# Side-chain changes in a minibinder for a Chryseobacterium RHS protein

The starting design was a 66-residue minibinder, a long loop followed by three helices, set against an RHS repeat-associated core domain-containing protein from Chryseobacterium. All structures and binding effects described here were computed, and none has been tested by experiment.

Target sequence, possibly one domain of the protein: MYDYGARFYMPDIGRWGVVDPLAETSRRWSTYAYAYNNPMRFIDPDGMENKDIHILGKLAQQGFDQLQASSKLSMEFDEESGNVTTGNLSEEQYMKLSATDQVLYDGIKNEKVDSQIYAENDNITPDGGLIPGGSFGGATYDKSTGKVIAKQYVNPSVLGSAESFSGAPKGTGMLHEVAENALIGEIALKRESSVPMDSKANPSPIFQFAHDVTSLMMPQDNILILVRQNFDTVGMSVNRYWEGVAKKVDVNGKVQTKSLYKVDINNKRLRK

Starting binder sequence: MDDETIIGAYGGLAGVGHTFDEYLASKALSPEERGEVILELARRQTSDPELLAEVAEIVAKVLAKL

Backbone model:
Amino acid sequence: MYDYGARFYMPDIGRWGVVDPLAETSRRWSTYAYAYNNPMRFIDPDGMENKDIHILGKLAQQGFDQLQASSKLSMEFDEESGNVTTGNLSEEQYMKLSATDQVLYDGIKNEKVDSQIYAENDNITPDGGLIPGGSFGGATYDKSTGKVIAKQYVNPSVLGSAESFSGAPKGTGMLHEVAENALIGEIALKRESSVPMDSKANPSPIFQFAHDVTSLMMPQDNILILVRQNFDTVGMSVNRYWEGVAKKVDVNGKVQTKSLYKVDINNKRLRK
Amino acid sequence: MDDETIIGAYGGLAGVGHTFDEYLASKALSPEERGEVILELARRQTSDPELLAEVAEIVAKVLAKL
């Protein structure tokens, strides 16, 4: 249980009150992405500049369409490779982007971080976890190459349904998932260490911080999805399932819910 | 028995009962107040001074853009 009493009170809300020792050294979410815009990088060394976010899977095109709908970046998508690309921006153009679009832009340009977004109409990760529209799959730092692979599992169909229910702008859920993943990848790169996926047995503070910060960047993101156990009855039989549920509180304070998906509690793909 | 595991587009699971997203939705917090909550939660989850400094820098950068 978090205590928000006296610690919410800040006499100087416009300032965090602590000098950040790194504040003067970074104007970008990724220091490597800034170097990518340097004129000395006229050569595309592997055809991979603009390719460090990939959207993969059977719903990859739908996921990209959602991402583009929610971003002011002009992006392109190659469905066969999964590559997401965007044109180079001047410093002035970059500084006019929202914080979220800056994270996205830097993620696309950073060759040291590969954000792999697996978009399927599937609510169970390869590791047997339930997906509440999106699930962070871990970021792995490779000491031999100095590169990070950061995985995310998303269901764009579920995200779209939750968006519609909450009244969030189209693509809000997808932008959240991609920006969160890119931000975690940057943190892993800067720290030169891996970031595990979150679980009850192995909590992931870096994932939690990235999720919370991404929500702060996106005040329009009012999407709430929970996973709960539920059941139905057919005659004398009880059928238990996990249920993904969108939730909102209306103007009268009344809770409204919408069922998004059901997964049989005995589904063999679920990790015990 | 019902088990609430995840809330939001991707909710946290670690032992807090409700996710941070649901708690914040129940409060009328300014962006600056939300940033302070994020920093306080970070301090409760880790004692790593380099990570805490980076989180503070990121939060400050986000607030400057809002």
């Amino acid at each position: 249980m978090y205590d928000y009493g006296a610690r919410f009170y800040m006499p100087d809300i416009g300032r965090w009150g602590v000098v950040d020792p790194l504040a003067e050294t970074s104007r970008r979410w990724s220091t490597y992405a800034y170097a990518y815009n340097n004129p000395m990088r006229f050569i595309d060394p592997d055809g991979m500049e603009n390719k460090d976010i990939h959207i993969l899977g059977k719903l990859a095109q739908q996921g990209f369409d959602q991402l583009q709908a929610s971003s002011k970046l002009s992006m392109e998508f190659d469905e066969e490779s999964g590559n997401v690309t965007t044109g180079n921006l001047s410093e002035e153009q970059y500084m006019k982007l929202s914080a979220t679009d800056q994270v996205l832009y830097d993620g696309i340009k950073n060759e040291k971080v590969d954000s792999q977004i697996y978009a399927e109409n599937d609510n169970i990760t390869p590791d047997g976890g339930l997906i509440p529209g999106g699930s962070f799959g871990g970021a792995t730092y490779d000491k031999s190459t100095g590169k990070v692979i950061a995985k995310q599992y998303v269901n764009p169909s579920v995200l779209g349904s939750a968006e519609s229910f909450s009244g969030a702008p189209k693509g809000t859920g997808m932008l959240h998932e991609v920006a969160e993943n890119a931000l975690i990848g940057e943190i892993a790169l800067k720290r030169e260490s891996s970031v595990p996926m979150d679980s009850k047995a192995n909590p992931s503070p870096i994932f939690q911080f990235a999720h919370d910060v991404t929500s702060l960047m996106m005040p329009q993101d009012n999407i709430l999805i929970l996973v709960r156990q539920n059941f139905d009855t057919v005659g004398m039989s009880v059928n238990r399932y996990w249920e993904g549920v969108a939730k909102k509180v209306d103007v009268n304070g009344k809770v409204q819910t919408k069922s998004l998906y059901k997964v049989d509690i005995n589904n063999k793909r679920l990790r015990k | 028995m019902d088990d609430e595991t995840i809330i939001g587009a991707y909710g946290g699971l670690a032992g807090v009962g409700h996710t941070f997203d649901e708690y914040l939705a129940s409060k009328a917090l300014s962006p600056e107040e939300r940033g302070e909550v994020i920093l306080e939660l970070a301090r409760r989850q880790t004692s790593d001074p380099e990570l805490l400094a980076e989180v503070a820098e990121i939060v400050a950068k986000v607030l400057a853009k809002l």

Helices 2 and 3 supplied most of the interface. Binder I38, V55, I58 and V62 covered a hydrophobic patch that included target F209, V213, L216 and M217. Binder E22, E40 and D48 formed salt bridges with target K247, R7 and R191, respectively, while binder D21 hydrogen-bonded to target H211 near the similarly charged target D212.

Each candidate was compared with the parent sequence, meaning the best design up to that point. Mutations always refer to the binder.

## 1. E32K+I38M+V59A

E32K+I38M+V59A gave far lower predicted affinity. In the parent sequence, binder I38 rested against target D212, V213 and L216, binder V59 grazed the same patch, and binder E32 had no stable partner. The candidate could not be placed reliably, so its contacts were unknown. A flexible methionine and a small alanine may have loosened the hydrophobic face, but their effects could not be separated from the charge reversal.

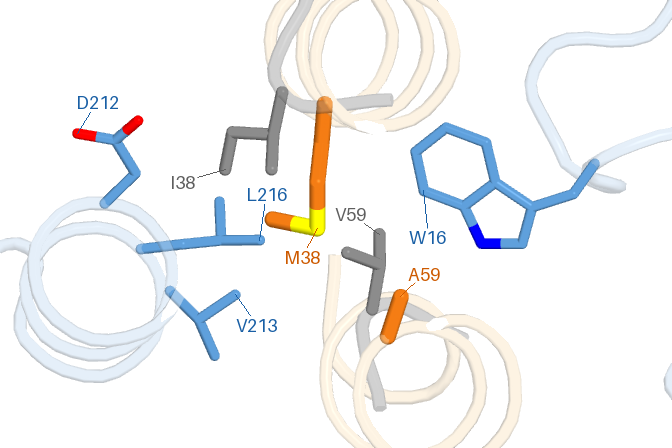
I38M and V59A overlaid on the parent pose, with old side chains in gray, new ones in orange, and target W16, D212, V213 and L216 in blue. Here and below, any dashes link polar atoms that lie close in one sampled model; some don't hold up in repeat predictions, and the text doesn't count them.

## 2. G35Y

With G35Y, predicted affinity was much lower. The helix 2 glycine had lightly touched target L216, whereas the tyrosine met target W16. The binder shifted, gaining loop contacts but losing its hydrogen bond from D21 and salt bridge from E22. A large ring may not have fitted where glycine had allowed a close approach.

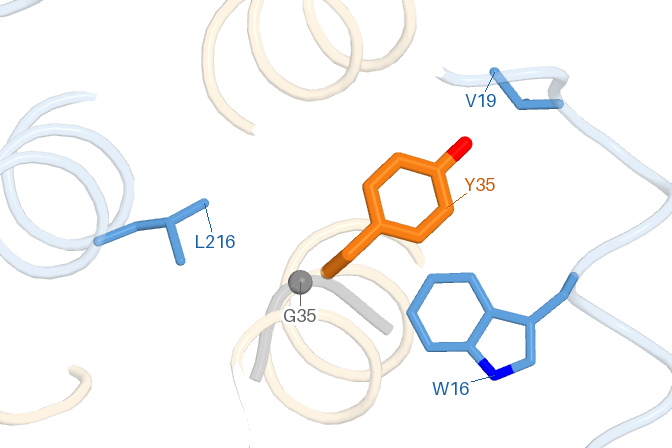
G35Y with target W16, V19 and L216.

## 3. G8M+P31V+Q45V

Predicted affinity was lower for G8M+P31V+Q45V. Binder M8 turned a glancing contact into packing against target P132 and H211 and a backbone hydrogen bond with target I225. Binder V45 kept target P205 and added F209, while position 31 lost its slight contact with target L216. These local gains came in a different pose and did not explain the decline.

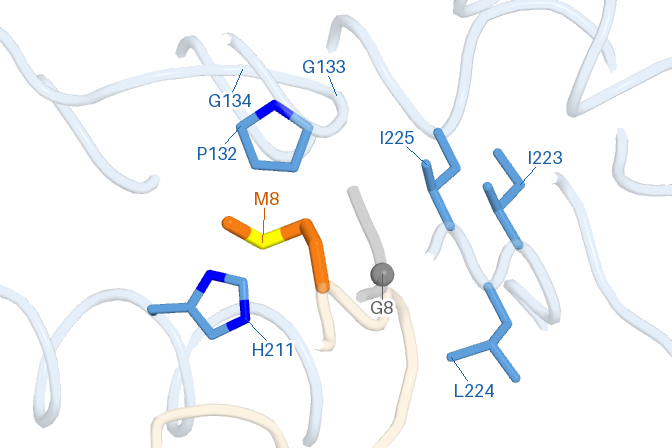
G8M with target P132, H211, I225 and their neighbors.

## 4. V55F

V55F raised predicted affinity and was carried forward in the parent sequence. In helix 3, the valine had reached only target F209, but the phenylalanine also reached target P205 and I206. The larger ring probably covered this nonpolar surface more fully. As the pose adjusted, binder L41 met target Q208 and binder T46 met target P205, although binder I38 left target V213.

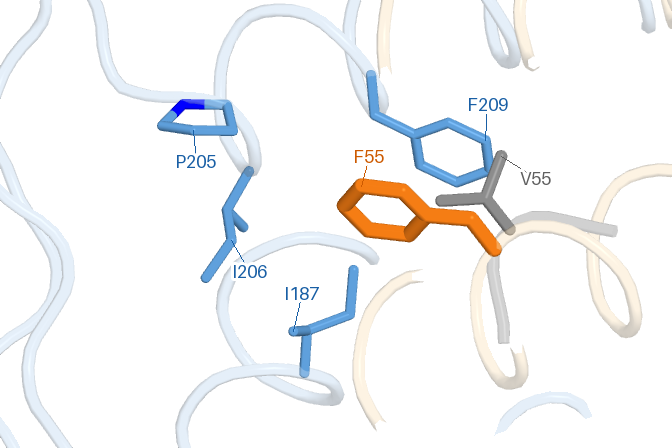
V55F with target I187, P205, I206 and F209.

## 5. G17E

G17E left predicted affinity about the same and was not kept. The loop glycine had made a backbone hydrogen bond to target Q208, and the glutamate found no lasting partner in the shifted pose. That bond therefore seemed dispensable.

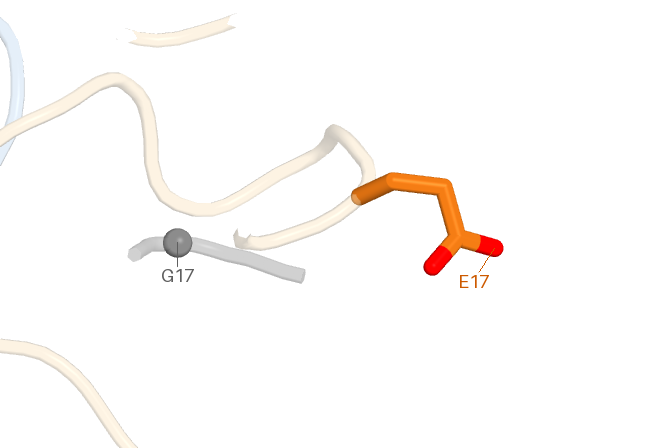
G17E with the parent overlaid on the candidate's pose and no target residue close enough to draw.

## 6. A9F

For A9F, predicted affinity was essentially unchanged, so the parent sequence stayed. The alanine had brushed target I225, L226 and V227; after a shift, the phenylalanine lay against target Q208. A ring beside polar glutamine may have offered little hydrophobic burial.

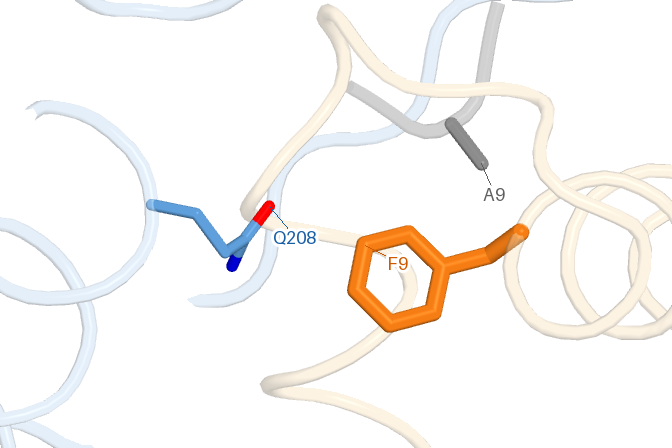
A9F near target Q208, with the parent overlaid on the candidate's pose.

## 7. T46L

T46L made little difference to predicted affinity and was set aside. Both side chains contacted target P205 from the loop between helices 2 and 3, so the larger leucine added no partner. Elsewhere, binder Y10 gained contacts with target H176 and H211, perhaps offsetting losses at binder Q45, E54 and I58.

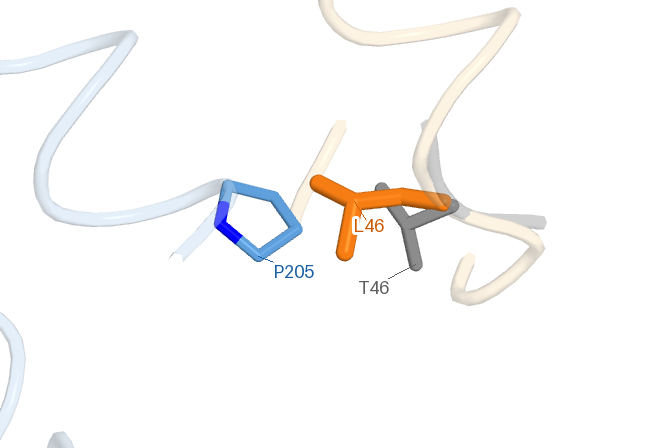
T46L beside target P205.

## 8. E36D

Predicted affinity held level with E36D, and the parent sequence was retained. Aspartate keeps glutamate's charge but is one carbon shorter, and this helix 2 position lost its contact with target W16. Binder K61 and V62 also lost contacts with target R28 and W29, while binder M1 gained target F231. The contact with target W16 appeared not to be essential.

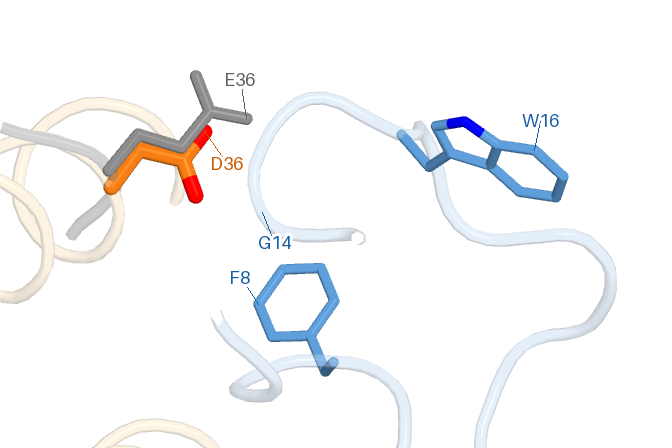
E36D with target F8, G14 and W16.

## 9. I7T+S26Y+E33K

I7T+S26Y+E33K roughly matched the parent sequence in predicted affinity and did not replace it. Binder I7 had leaned on target W242, whereas the smaller, more polar threonine only skimmed target K200 and V227. Positions 26 and 33 had no consistent partners before or after. New contacts from binder Y10 to target L159, G173 and E177 may have balanced those lost at binder F20 and D21.

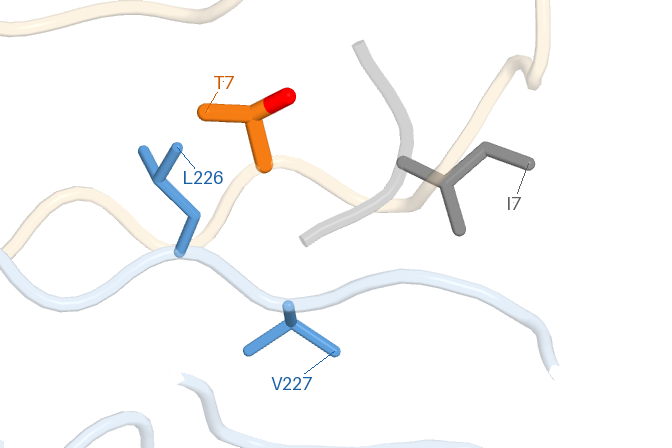
I7T near target L226 and V227, with the parent overlaid on the candidate's pose.

## 10. R44Y+V62Y+L66F

R44Y+V62Y+L66F lowered predicted affinity sharply. Binder V62 had nestled among target W29, L216 and M217, with binder L66 also against L216. In a different pose, binder Y62 lay against target Q102, V103 and L183 and hydrogen-bonded to target D106 and E186. Binder F66 had no regular contact, while the previously unengaged position 44 reached target R7. The rings may have been too bulky for the original seat of helix 3, though no single mutation could be blamed.

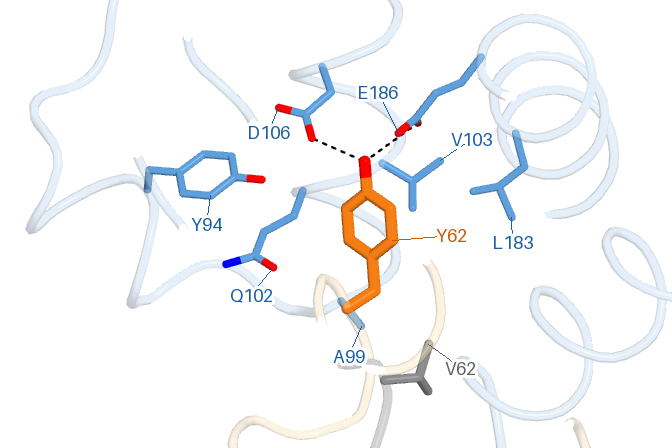
V62Y with target Q102, V103, D106, L183, E186 and their neighbors.

## 11. G17H

G17H produced no clear change in predicted affinity and was not adopted. Like glutamate, histidine gave up the backbone hydrogen bond to target Q208 without finding a new partner. The binder shifted, pairing its T5 backbone with target Q229 and losing contacts at its own F20 and D21. Position 17 seemed tolerant of quite different side chains.

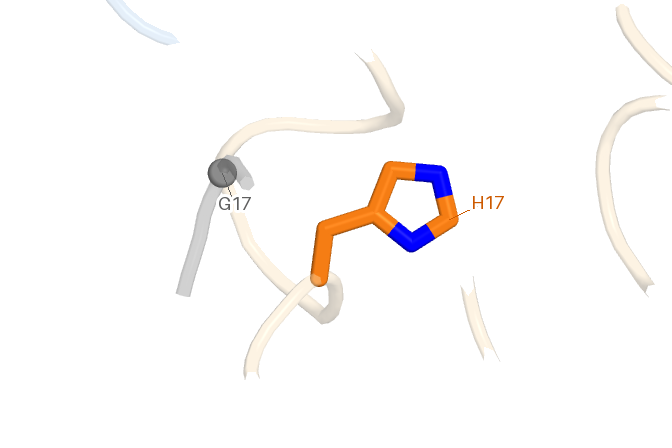
G17H with the parent overlaid on the candidate's pose and no target residue within drawing range.

## 12. M1Y

After M1Y, predicted affinity was about level, and the parent sequence stood. The methionine had made no persistent contact, while the tyrosine touched target Q229 and N230 and hydrogen-bonded to the Q229 backbone. Chain ends are often mobile, and the cost of ordering this one may have cancelled the gain.

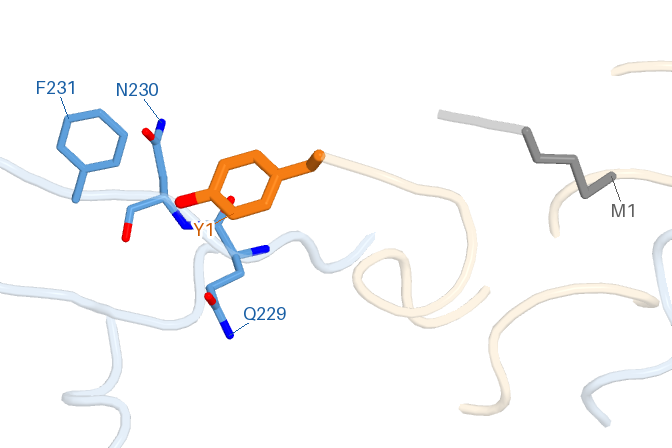
M1Y near target Q229, N230 and F231, with the parent overlaid on the candidate's pose.

## 13. I7T+G17E+S26Y

Predicted affinity was higher with I7T+G17E+S26Y, and all three joined V55F in the parent sequence. Position 7 lost target W242, position 17 exchanged its bond to target Q208 for a faint contact with target K200, and the previously unengaged position 26 met target F8, an aromatic partner for tyrosine.

In the shifted pose, binder E4 formed a salt bridge with target R228 and binder I6 met target L224. Binder D21 lost its hydrogen bond to target H211 but also escaped the like charge of target D212. G17E alone had been neutral, as had the other two alongside E33K, so the benefit may have depended on the combination or on the absence of E33K.

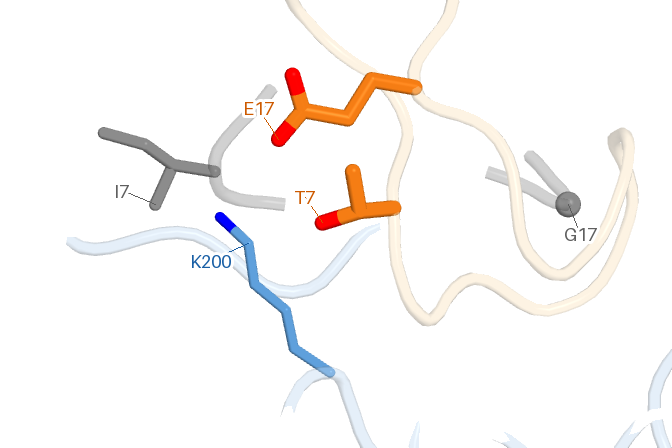
I7T and G17E with target K200, the parent overlaid on the candidate's pose.

## 14. R44V

R44V left predicted affinity near that of the new parent sequence and was not retained. The arginine had only grazed target A6 and R7, and the valine made no stable contact. Removing a positive charge near target R7 might have helped, but any repulsion was apparently small. Binder E33 also lost contact with target I13.

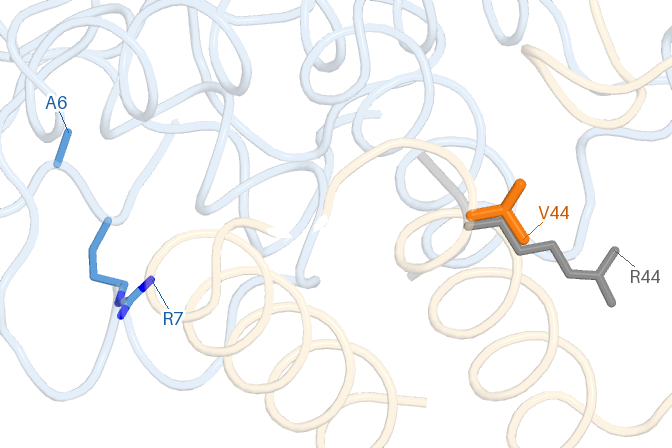
R44V with target A6 and R7.

## 15. Y10H

With Y10H, predicted affinity was similar, so tyrosine stayed. The smaller histidine lost packing against target L159 and G173 but kept target H176, I223 and I225. It also preserved the hydrogen bond to target D221 and the backbone pairing with I225, and added a hydrogen bond to target E177. Either polar ring seemed to suit this partly acidic, partly hydrophobic site.

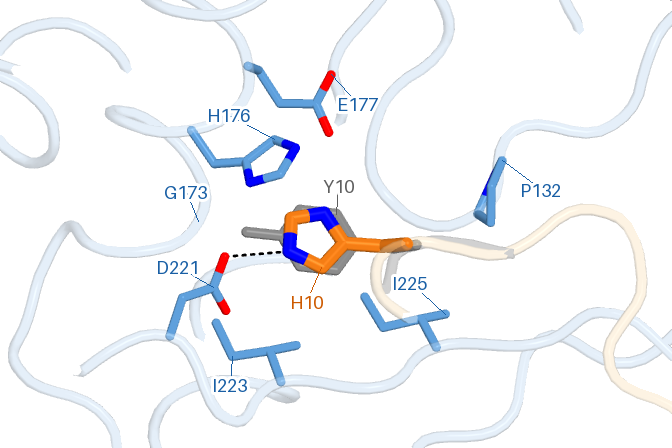
Y10H with target G173, H176, E177, D221, I223, I225 and P132.

## 16. V16I+E40Y+K65S

V16I+E40Y+K65S had no appreciable effect on predicted affinity and was not carried forward. Binder K65 had hydrogen-bonded to the backbone of target M95 and L97 and lain along S98 and A99; the short serine only just reached A99. Position 16 lost target A6, while position 40 traded a light touch on target W16 for packing against I13. Gains and losses may have cancelled, or each may have been minor.

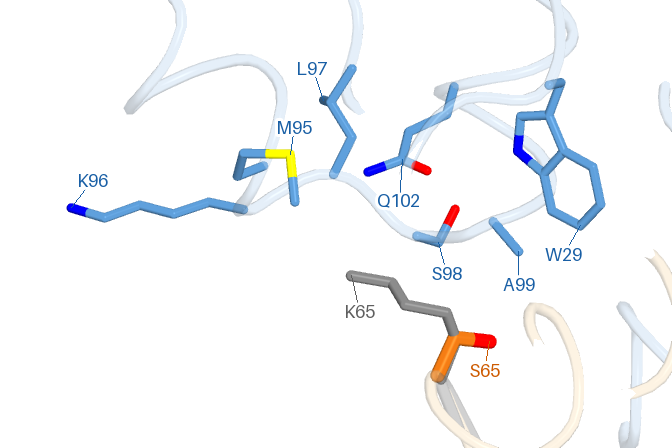
K65S with target M95, L97, S98, A99 and their neighbors.

## The best design

Candidate 13 was best overall, differing from the start by I7T+G17E+S26Y+V55F. Its predicted affinity was far higher than the starting design's, and its interface was modeled with confidence.

Final binder sequence: MDDETITGAYGGLAGVEHTFDEYLAYKALSPEERGEVILELARRQTSDPELLAEFAEIVAKVLAKL

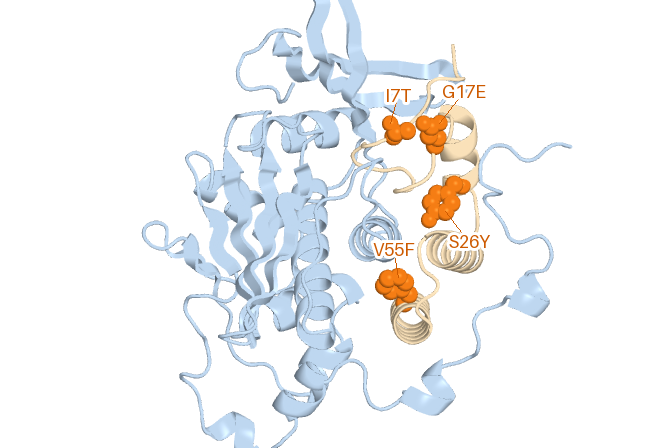
The final complex, with the target in pale blue, the binder in pale orange and side chains that differ from the start as orange spheres.

## What this target wants from a binder

The predictions favored a hydrophobic face on helices 2 and 3 against target I206, F209, V213, L216 and M217. Phenylalanine at binder position 55 was the only mutation to help on its own. It sat alongside aliphatic I38, I58, V59 and V62, with acidic binder D48 pairing with target R191 nearby.

In the favored pose, the long loop also carried the interface. Acidic binder E4 paired with target R228 and K247, and hydrophobic binder I6 met target L224 and L226. A hydrogen-bonding ring at position 10, tyrosine or histidine, sat by target H176 and D221. From helix 1, aromatic binder F20 lay against target L224 and V249, and binder Y26 against target F8. I7T, G17E and S26Y were favored only as a set.

The predictions argued against replacing the small G35 with tyrosine, and against the combinations that altered I38 and V59, put rings at positions 44, 62 and 66, or introduced G8M+P31V+Q45V. Extra local contacts were an unreliable guide, since several candidates gained them while predicted affinity stayed level or fell.